Mutating a nanobody against a bacterial transcriptional regulator

The target is a bacterial transcriptional regulator, possibly one domain of it: MKKSRKRKIIRKVKSSSRKIYYGLNPKFEFLEELKNLILSSPPASFNRMAKRISGLGKVKLALVSGVFLNKENVADLLIVGNDIDRRRFKKFLQDLEAEIGTQLLYAIMDKEEFSYRRAMFDRFVRLMLEGPHEVLIDRIGL

The starting nanobody, numbered sequentially along its chain, is: QVQLQESGGGLVQAGGSLRLSCAASGNTASINNMGWYRQAPGKEREFVAAIDREGLAGYADSVKGRFTISRDNAKNTVYLQMNSLKPEDTAVYYCASNFGDYWGQGTQVTVSS

Modelled complex:
């Protein structure tokens, strides 16, 4: 009769020794670095995200910030464009939020509104442009 | 709190004119700019025009040359003069402060051919 059982690596918890294997164990250092890599990597390629955003409508500008860069800003996503399909956007956002594990702060505005707000130094637009960001789509020439 | 009250909507023939007004009340010191957005049936709301306290105005391309926004700071009121109206201008027009911090209830503009 076979009695072999898989030992779960969690033991390492096991470390049934109550010692701090989890705090001082060199293998746990690599686990923490792997976690940081996963958490700091974009949930999807920025190129793939840009392609998905292009399909939402007449997109002229798409910026990411906030959670995508692990830095504070007034929003995580700014889309400037016309004729943005609301159903496609809602689905895109739901999928993206599920991938990241958090809700996103976002803004959508048409190009004329963006141009006016930029020209008058609107605080939201200014913080998104001057703060940390990555440009996924630029068809207006920032 | 800010309250915005639109007026001046209605039915007009193509080529005609209307003048919309939006009066702000309440904490008007917090308003840096006021503007107009519109929403036609089955379409998303779109930017029309905005103006700040110093008179810097901006317009959507579709209305440039036909619409003029102006502001009376003493009355906390903005006006949208709409000339050469087209059937495509038919929409509910909403007044907004600070790009949508506060909204009016909207006024219907209908342009008949």
């Amino acid at each position: 009769m076979k009695k072999s059982r898989k030992r779960k690596i969690i033991r390492k918890v096991k470390s049934s020794s109550r010692k701090i294997y989890y705090g001082l164990n060199p293998k746990f250092e690599f686990l923490e670095e792997l976690k940081n890599l996963i958490l700091s990597s974009p949930p999807a390629s920025f190129n793939r995200m840009a392609k998905r955003i292009s399909g939402l409508g007449k997109v002229k500008l798409a910026l990411v910030s906030g959670v995508f860069l692990n830095k504070e800003n007034v929003a995580d996503l700014l889309i400037v464009g016309n004729d943005i399909d609301r159903r496609r956007f809602k689905k895109f956002l739901q999928d993206l939020e599920a991938e990241i594990g958090t809700q996103l702060l976002y803004a959508i505005m048409d190009k004329e509104e963006f141009s006016y707000r930029r020209a008058m130094f609107d605080r939201f637009v200014r913080l998104m442009l001057e703060g940390p960001h990555e440009v996924l789509i630029d068809r207006i020439g920032l | 709190q800010v309250q915005l009250q639109e007026s001046g909507g209605g039915l007009v023939q193509a080529g005609g004119s209307l003048r919309l007004s939006c009066a702000a009340s309440g904490n008007t010191a917090s308003i840096n700019n006021m503007g107009w957005y519109r929403q036609a049936p089955g379409k998303e709301r779109e930017f029309v025009a905005a103006i700040d306290r110093e008179g810097l105005a901006g317009y959507a391309d579709s209305v440039k040359g036909r619409f003029t926004i102006s502001r009376d700071n003493a009355k906390n009121t903005v006006y949208l003069q709409m000339n050469s109206l087209k059937p495509e201008d038919t929409a509910v027009y909403y007044c907004a402060s600070n790009f949508g911090d506060y909204w009016g209830q909207g006024t219907q503009v209908t342009v008949s051919s």

All structures and binding effects here are computed, and none has been tested by experiment.

Is it true that mutating the binder's Gly58 to Lys leaves binding unaffected? No, predicted binding drops sharply. Gly58, in CDR2, only grazes target Tyr116, and with lysine no reliable complex emerges. A long side chain may not fit there.

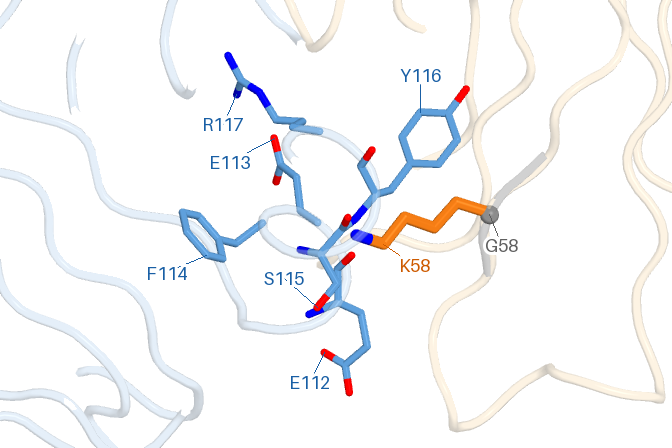
Gly58 to Lys is overlaid on the parent's pose near target Tyr116, with the old residue gray, the new one orange and target residues blue. Here and below, any dashes link polar atoms that lie close in one sampled model; some don't hold up in repeat predictions, and the text doesn't count them.

Would Gly58 to Trp with Phe99 to Leu help or hurt? The pair is predicted to hurt badly. Phe99, in CDR3, rests against target Tyr116, Arg117, Met120 and Asp122, and leucine lacks its flat aromatic face. The candidate cannot be placed with confidence, and either mutation could be responsible.

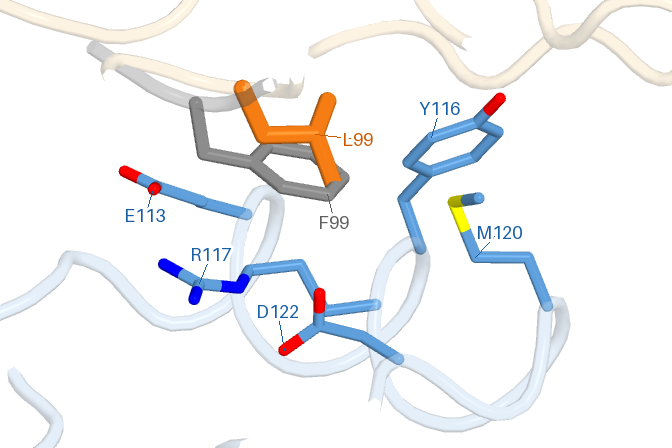
Phe99 to Leu is overlaid on the parent's pose near target Tyr116, Arg117 and Met120.

If the binder carries Leu56 to Gln, does binding get stronger? Yes, it is predicted to, and this candidate becomes the parent, the design on which further mutations are made. Both residues at this CDR2 position make a backbone hydrogen bond to target Tyr116 and lie against Met120, while binder Asn33 and Phe99 now lose their Met120 contacts. A polar amide may suit the site, but the contacts do not explain the gain.

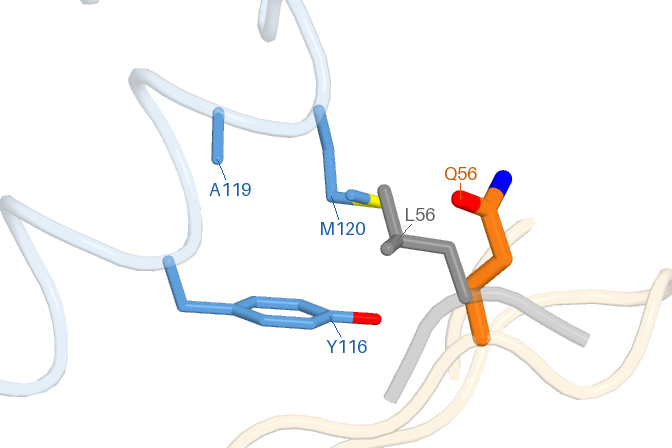
Leu56 to Gln appears beside target Tyr116, Ala119 and Met120.

Compared with the parent, does Phe99 to Tyr improve binding? No, modelled binding declines steeply. The ring still meets target Tyr116, Arg117 and Asp122, but the binder shifts, adding contacts such as its Trp103 with target Ser4. The extra hydroxyl may be hard to accommodate in the original arrangement.

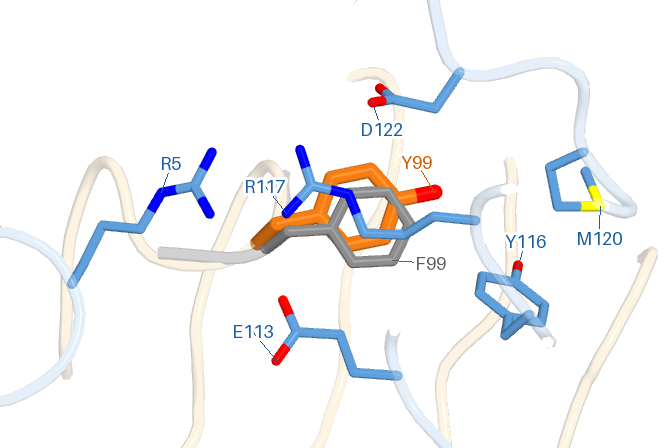
Phe99 to Tyr appears among target Tyr116, Arg117 and Asp122.

Does Asp52 to Ser with Phe99 to His leave affinity intact? No, predicted affinity falls a long way. In the parent, CDR2's Asp52 makes a backbone hydrogen bond to target Tyr116, which Phe99 also touches. The candidate has no dependable pose. Histidine's smaller, more polar ring may pack poorly, though its effect is not isolated.

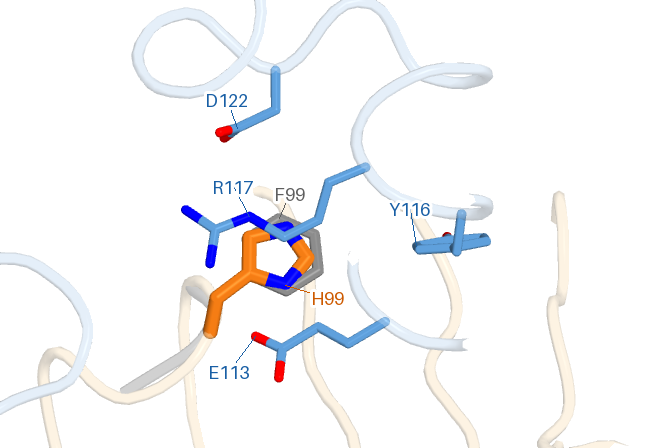
Phe99 to His is overlaid on the parent's pose near target Tyr116, Arg117 and Asp122.

Is binding unaffected by Asn33 to Ser with Asp101 to Leu? No, it is predicted to be far weaker. Asn33, in CDR1, hydrogen-bonds to target Tyr116 in the parent, whereas the shorter serine holds no lasting contact. Position 101, in CDR3, has none before or after. The lost bond may contribute, but so may the leucine.

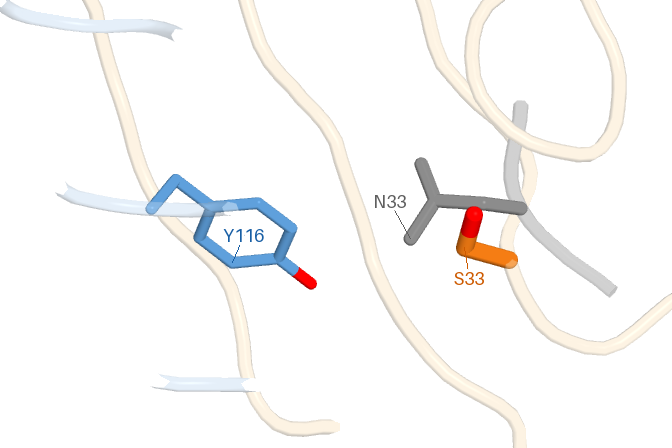
Asn33 to Ser appears beside target Tyr116.

Would Gly58 to Tyr help or hurt? It hurts severely in the prediction. Glycine's light touch on target Tyr116 gives way to an uncertain placement. Since an aromatic ring fares like lysine, the likely problem is bulk, or the loss of glycine's backbone freedom.

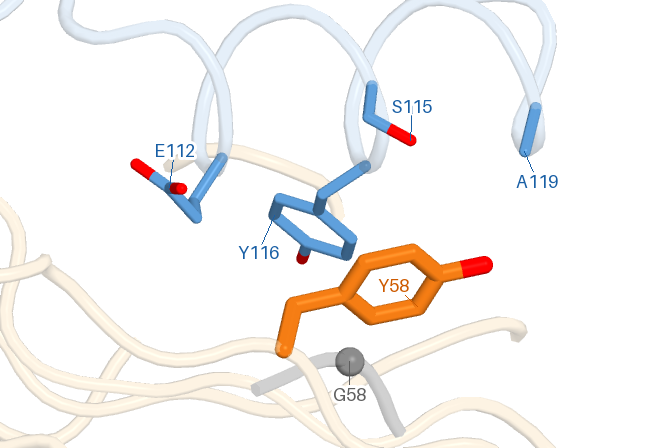
Gly58 to Tyr appears near target Glu112, Ser115 and Tyr116.

If the binder carries Tyr59 to Asn, does binding strengthen? No, predicted binding stays about the same, and the parent is kept. Tyr59, in CDR2, merely brushes target Glu112, so little seems lost when asparagine makes no stable contact. Binder Phe47 also gains a contact with target Tyr116.

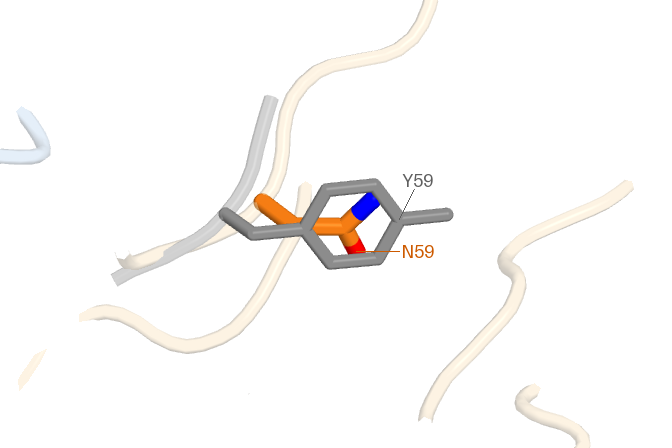
Tyr59 to Asn is shown with no target residue close enough to draw.

Does Asp101 to Thr improve on the parent? No, computed binding declines. Neither residue touches the target consistently, so the contacts leave this result unexplained.

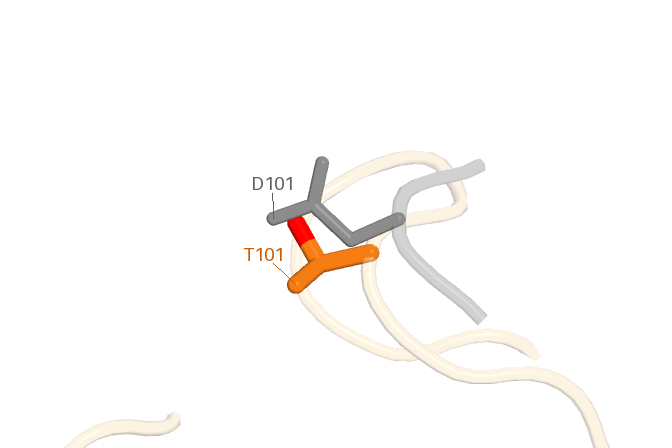
Asp101 to Thr is shown with no target residue near enough to include.

Does Asp52 to Ala with Ala57 to Pro leave affinity as it was? No, predicted affinity increases, and both mutations pass into the parent. Position 52 keeps its backbone hydrogen bond to target Tyr116, and position 57 still just grazes that residue. Proline may stiffen CDR2, or removing a charge may ease burial against the target, but neither mutation can take sole credit.

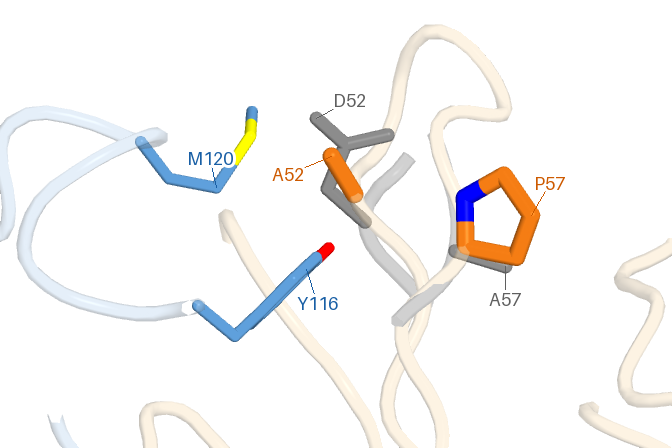
Asp52 to Ala and Ala57 to Pro appear near target Tyr116 and Met120.

Is it true that Gln56 to Glu with Pro57 to Met makes no difference? No, binding is expected to drop. The contacts with target Tyr116 and Met120 persist, and binder Asn33 gains packing against Tyr116, so no lost contact accounts for it. The cost may lie in a charge beside nonpolar Met120, or in a looser loop.

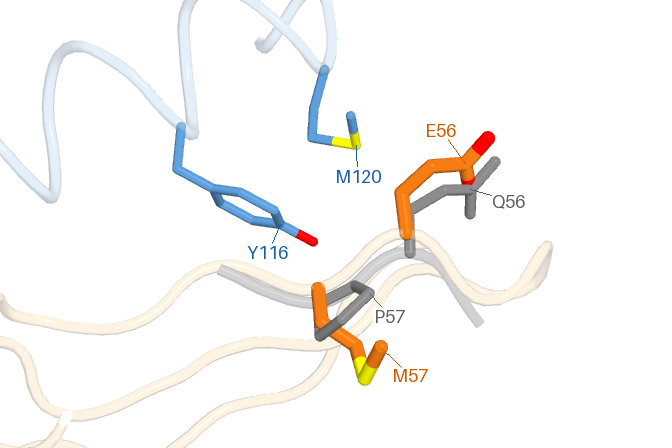
Gln56 to Glu and Pro57 to Met appear near target Tyr116 and Met120.

Would Gln56 to Arg with Phe99 to Leu help or hurt? It is predicted to hurt greatly. The parent sets Gln56 against target Met120 and Phe99 against Tyr116, Arg117 and Asp122, while the candidate finds no convincing pose. Losing the ring is a plausible cause, as is the added positive charge.

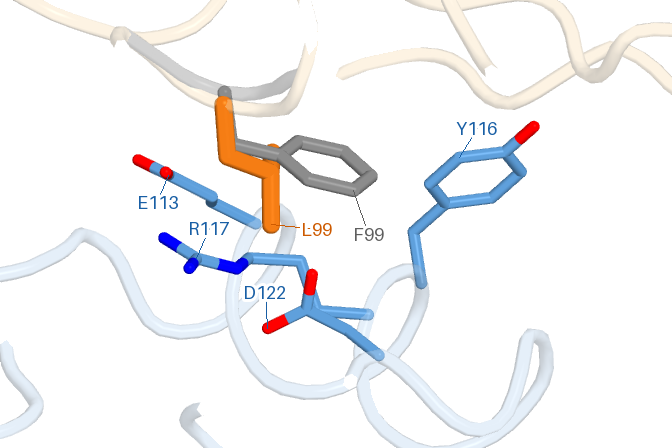
Phe99 to Leu is overlaid on the parent's pose beside target Tyr116, Arg117 and Asp122.

With Ala52 to Arg and Gly58 to Trp, does binding get stronger? No, modelled binding weakens dramatically. Two small residues next to target Tyr116 become very large, and no trustworthy complex results. Crowding between CDR2 and the target helix is a reasonable inference.

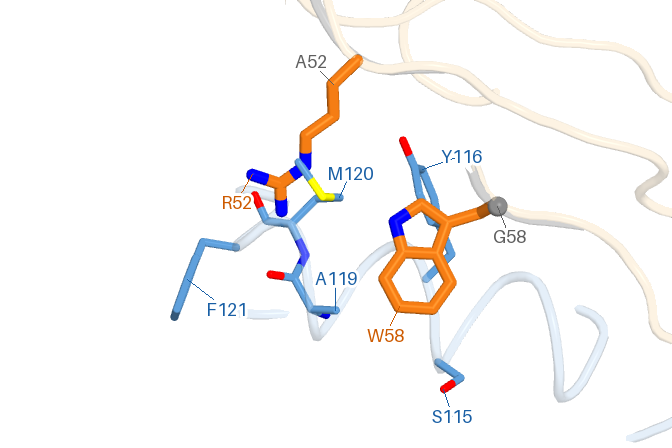
Ala52 to Arg and Gly58 to Trp are overlaid on the parent's pose near target Tyr116, Ala119 and Met120.

Does Gly58 to Thr with Phe99 to Leu bind better than the parent? No, it is predicted to bind far worse. Both original residues touch target Tyr116, glycine only faintly, and the candidate's placement is unreliable. Even threonine may be too large at 58, although the leucine prevents a firm conclusion.

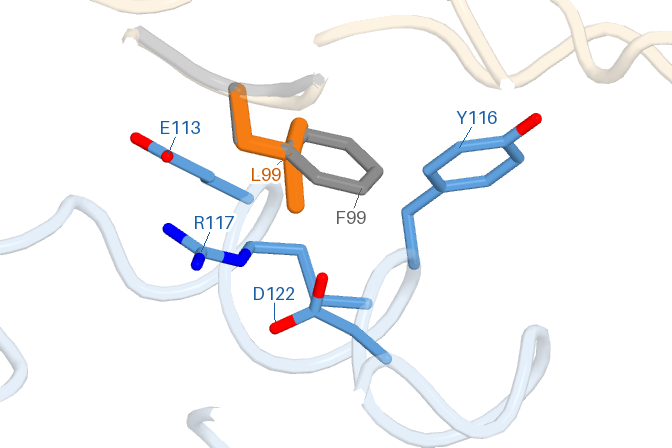
Phe99 to Leu is overlaid on the parent's pose among target Glu113, Tyr116 and Arg117.

Does affinity stay intact under Gly58 to Ile with Phe99 to His? No, computed affinity plunges. The pair adds a branched side chain near target Tyr116 and alters the ring that meets Tyr116, Arg117 and Asp122. No clear pose remains, and the two effects cannot be separated.

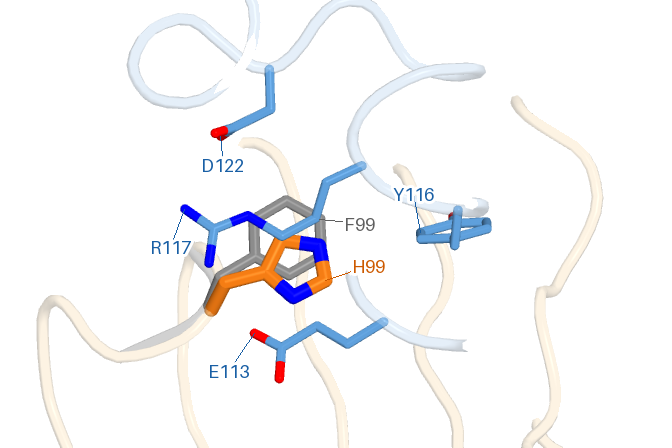
Phe99 to His is overlaid on the parent's pose among target Glu113, Tyr116 and Arg117.

Is it true that Asn33 to Asp with Ala52 to Asn leaves binding unchanged? No, predicted binding rises, and this candidate becomes the parent. Asn52 retains the backbone hydrogen bond to target Tyr116, and binder Phe99 gains contact with target Glu113. Position 33 loses its hydrogen bond to Tyr116 and puts a negative charge near target Asp122, which is normally unfavorable. The new packing may help, but the contacts explain the gain poorly.

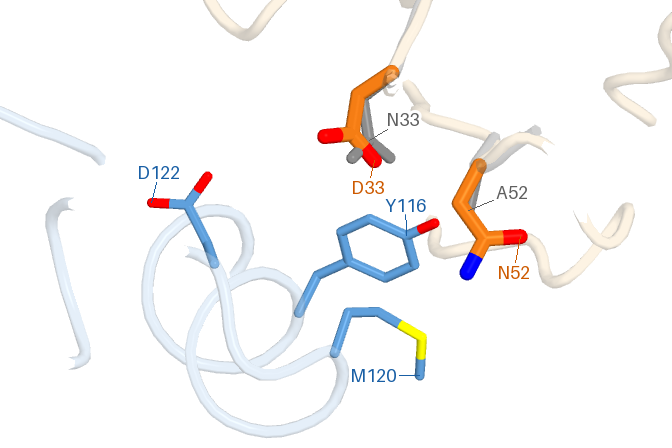
Asn33 to Asp and Ala52 to Asn appear near target Tyr116, Met120 and Asp122, with the old binder overlaid on the new pose.

Would Phe99 to Tyr with Asp101 to Gln help or hurt? The prediction is a large loss. The binder shifts, so Tyr99 leaves target Glu113 and Tyr116 and hydrogen-bonds to Ile108 and Asp122, while position 101 newly touches target Tyr106. Binder Asp33 and Glu44 form salt bridges with target Arg117 and Lys58, but binder Glu44, Phe47 and Ala50 lose their packing against target Arg86, Asp110 and Tyr116, respectively. The new contacts apparently do not make up for the old arrangement.

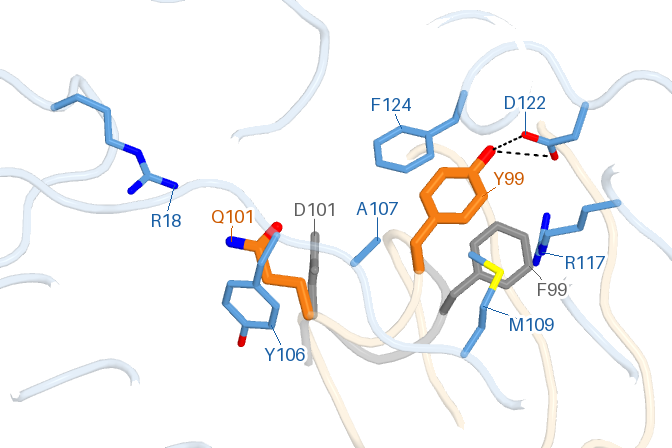
Phe99 to Tyr and Asp101 to Gln appear near target Tyr106, Arg117 and Asp122, with the old binder overlaid on the new pose.

The best design, predicted to bind far better than the start, carries Asn33 to Asp, Asp52 to Asn, Leu56 to Gln and Ala57 to Pro: QVQLQESGGGLVQAGGSLRLSCAASGNTASINDMGWYRQAPGKEREFVAAINREGQPGYADSVKGRFTISRDNAKNTVYLQMNSLKPEDTAVYYCASNFGDYWGQGTQVTVSS

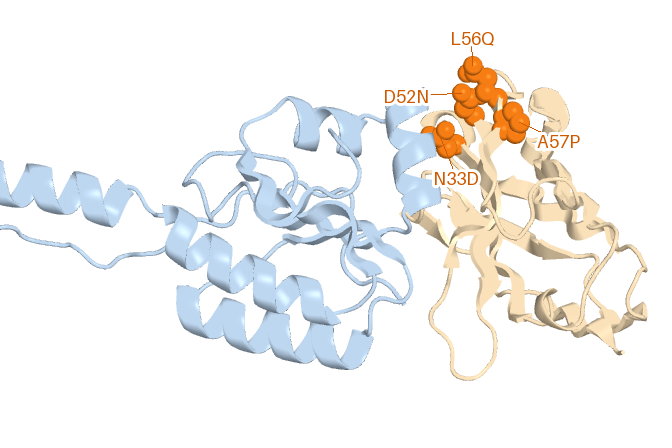
The final complex shows the target in pale blue and the binder in pale orange, with side chains that differ from the start as orange spheres.

The predictions favor a binder that covers the target helix bearing Glu112, Glu113, Tyr116, Arg117 and Met120. The binder's framework supplies much of the contact, although no candidate tests it: Tyr37 hydrogen-bonds to target Glu113, Phe47 lies against Asp110, Glu112 and Glu113, Ala50 meets Tyr116, and Glu44 meets Arg86.

In the binder's loops, the predictions favor phenylalanine at 99, glycine at 58 and a neutral, polar glutamine at 56, with backbone hydrogen bonds from 52 and 56 to target Tyr116. Asp33, a compact uncharged residue at 52 and Pro57 are supported only by paired mutations. Asp101 is worth keeping despite its lack of steady contact. The changes to avoid most are adding a side chain at 58 and replacing the ring at 99, even with tyrosine.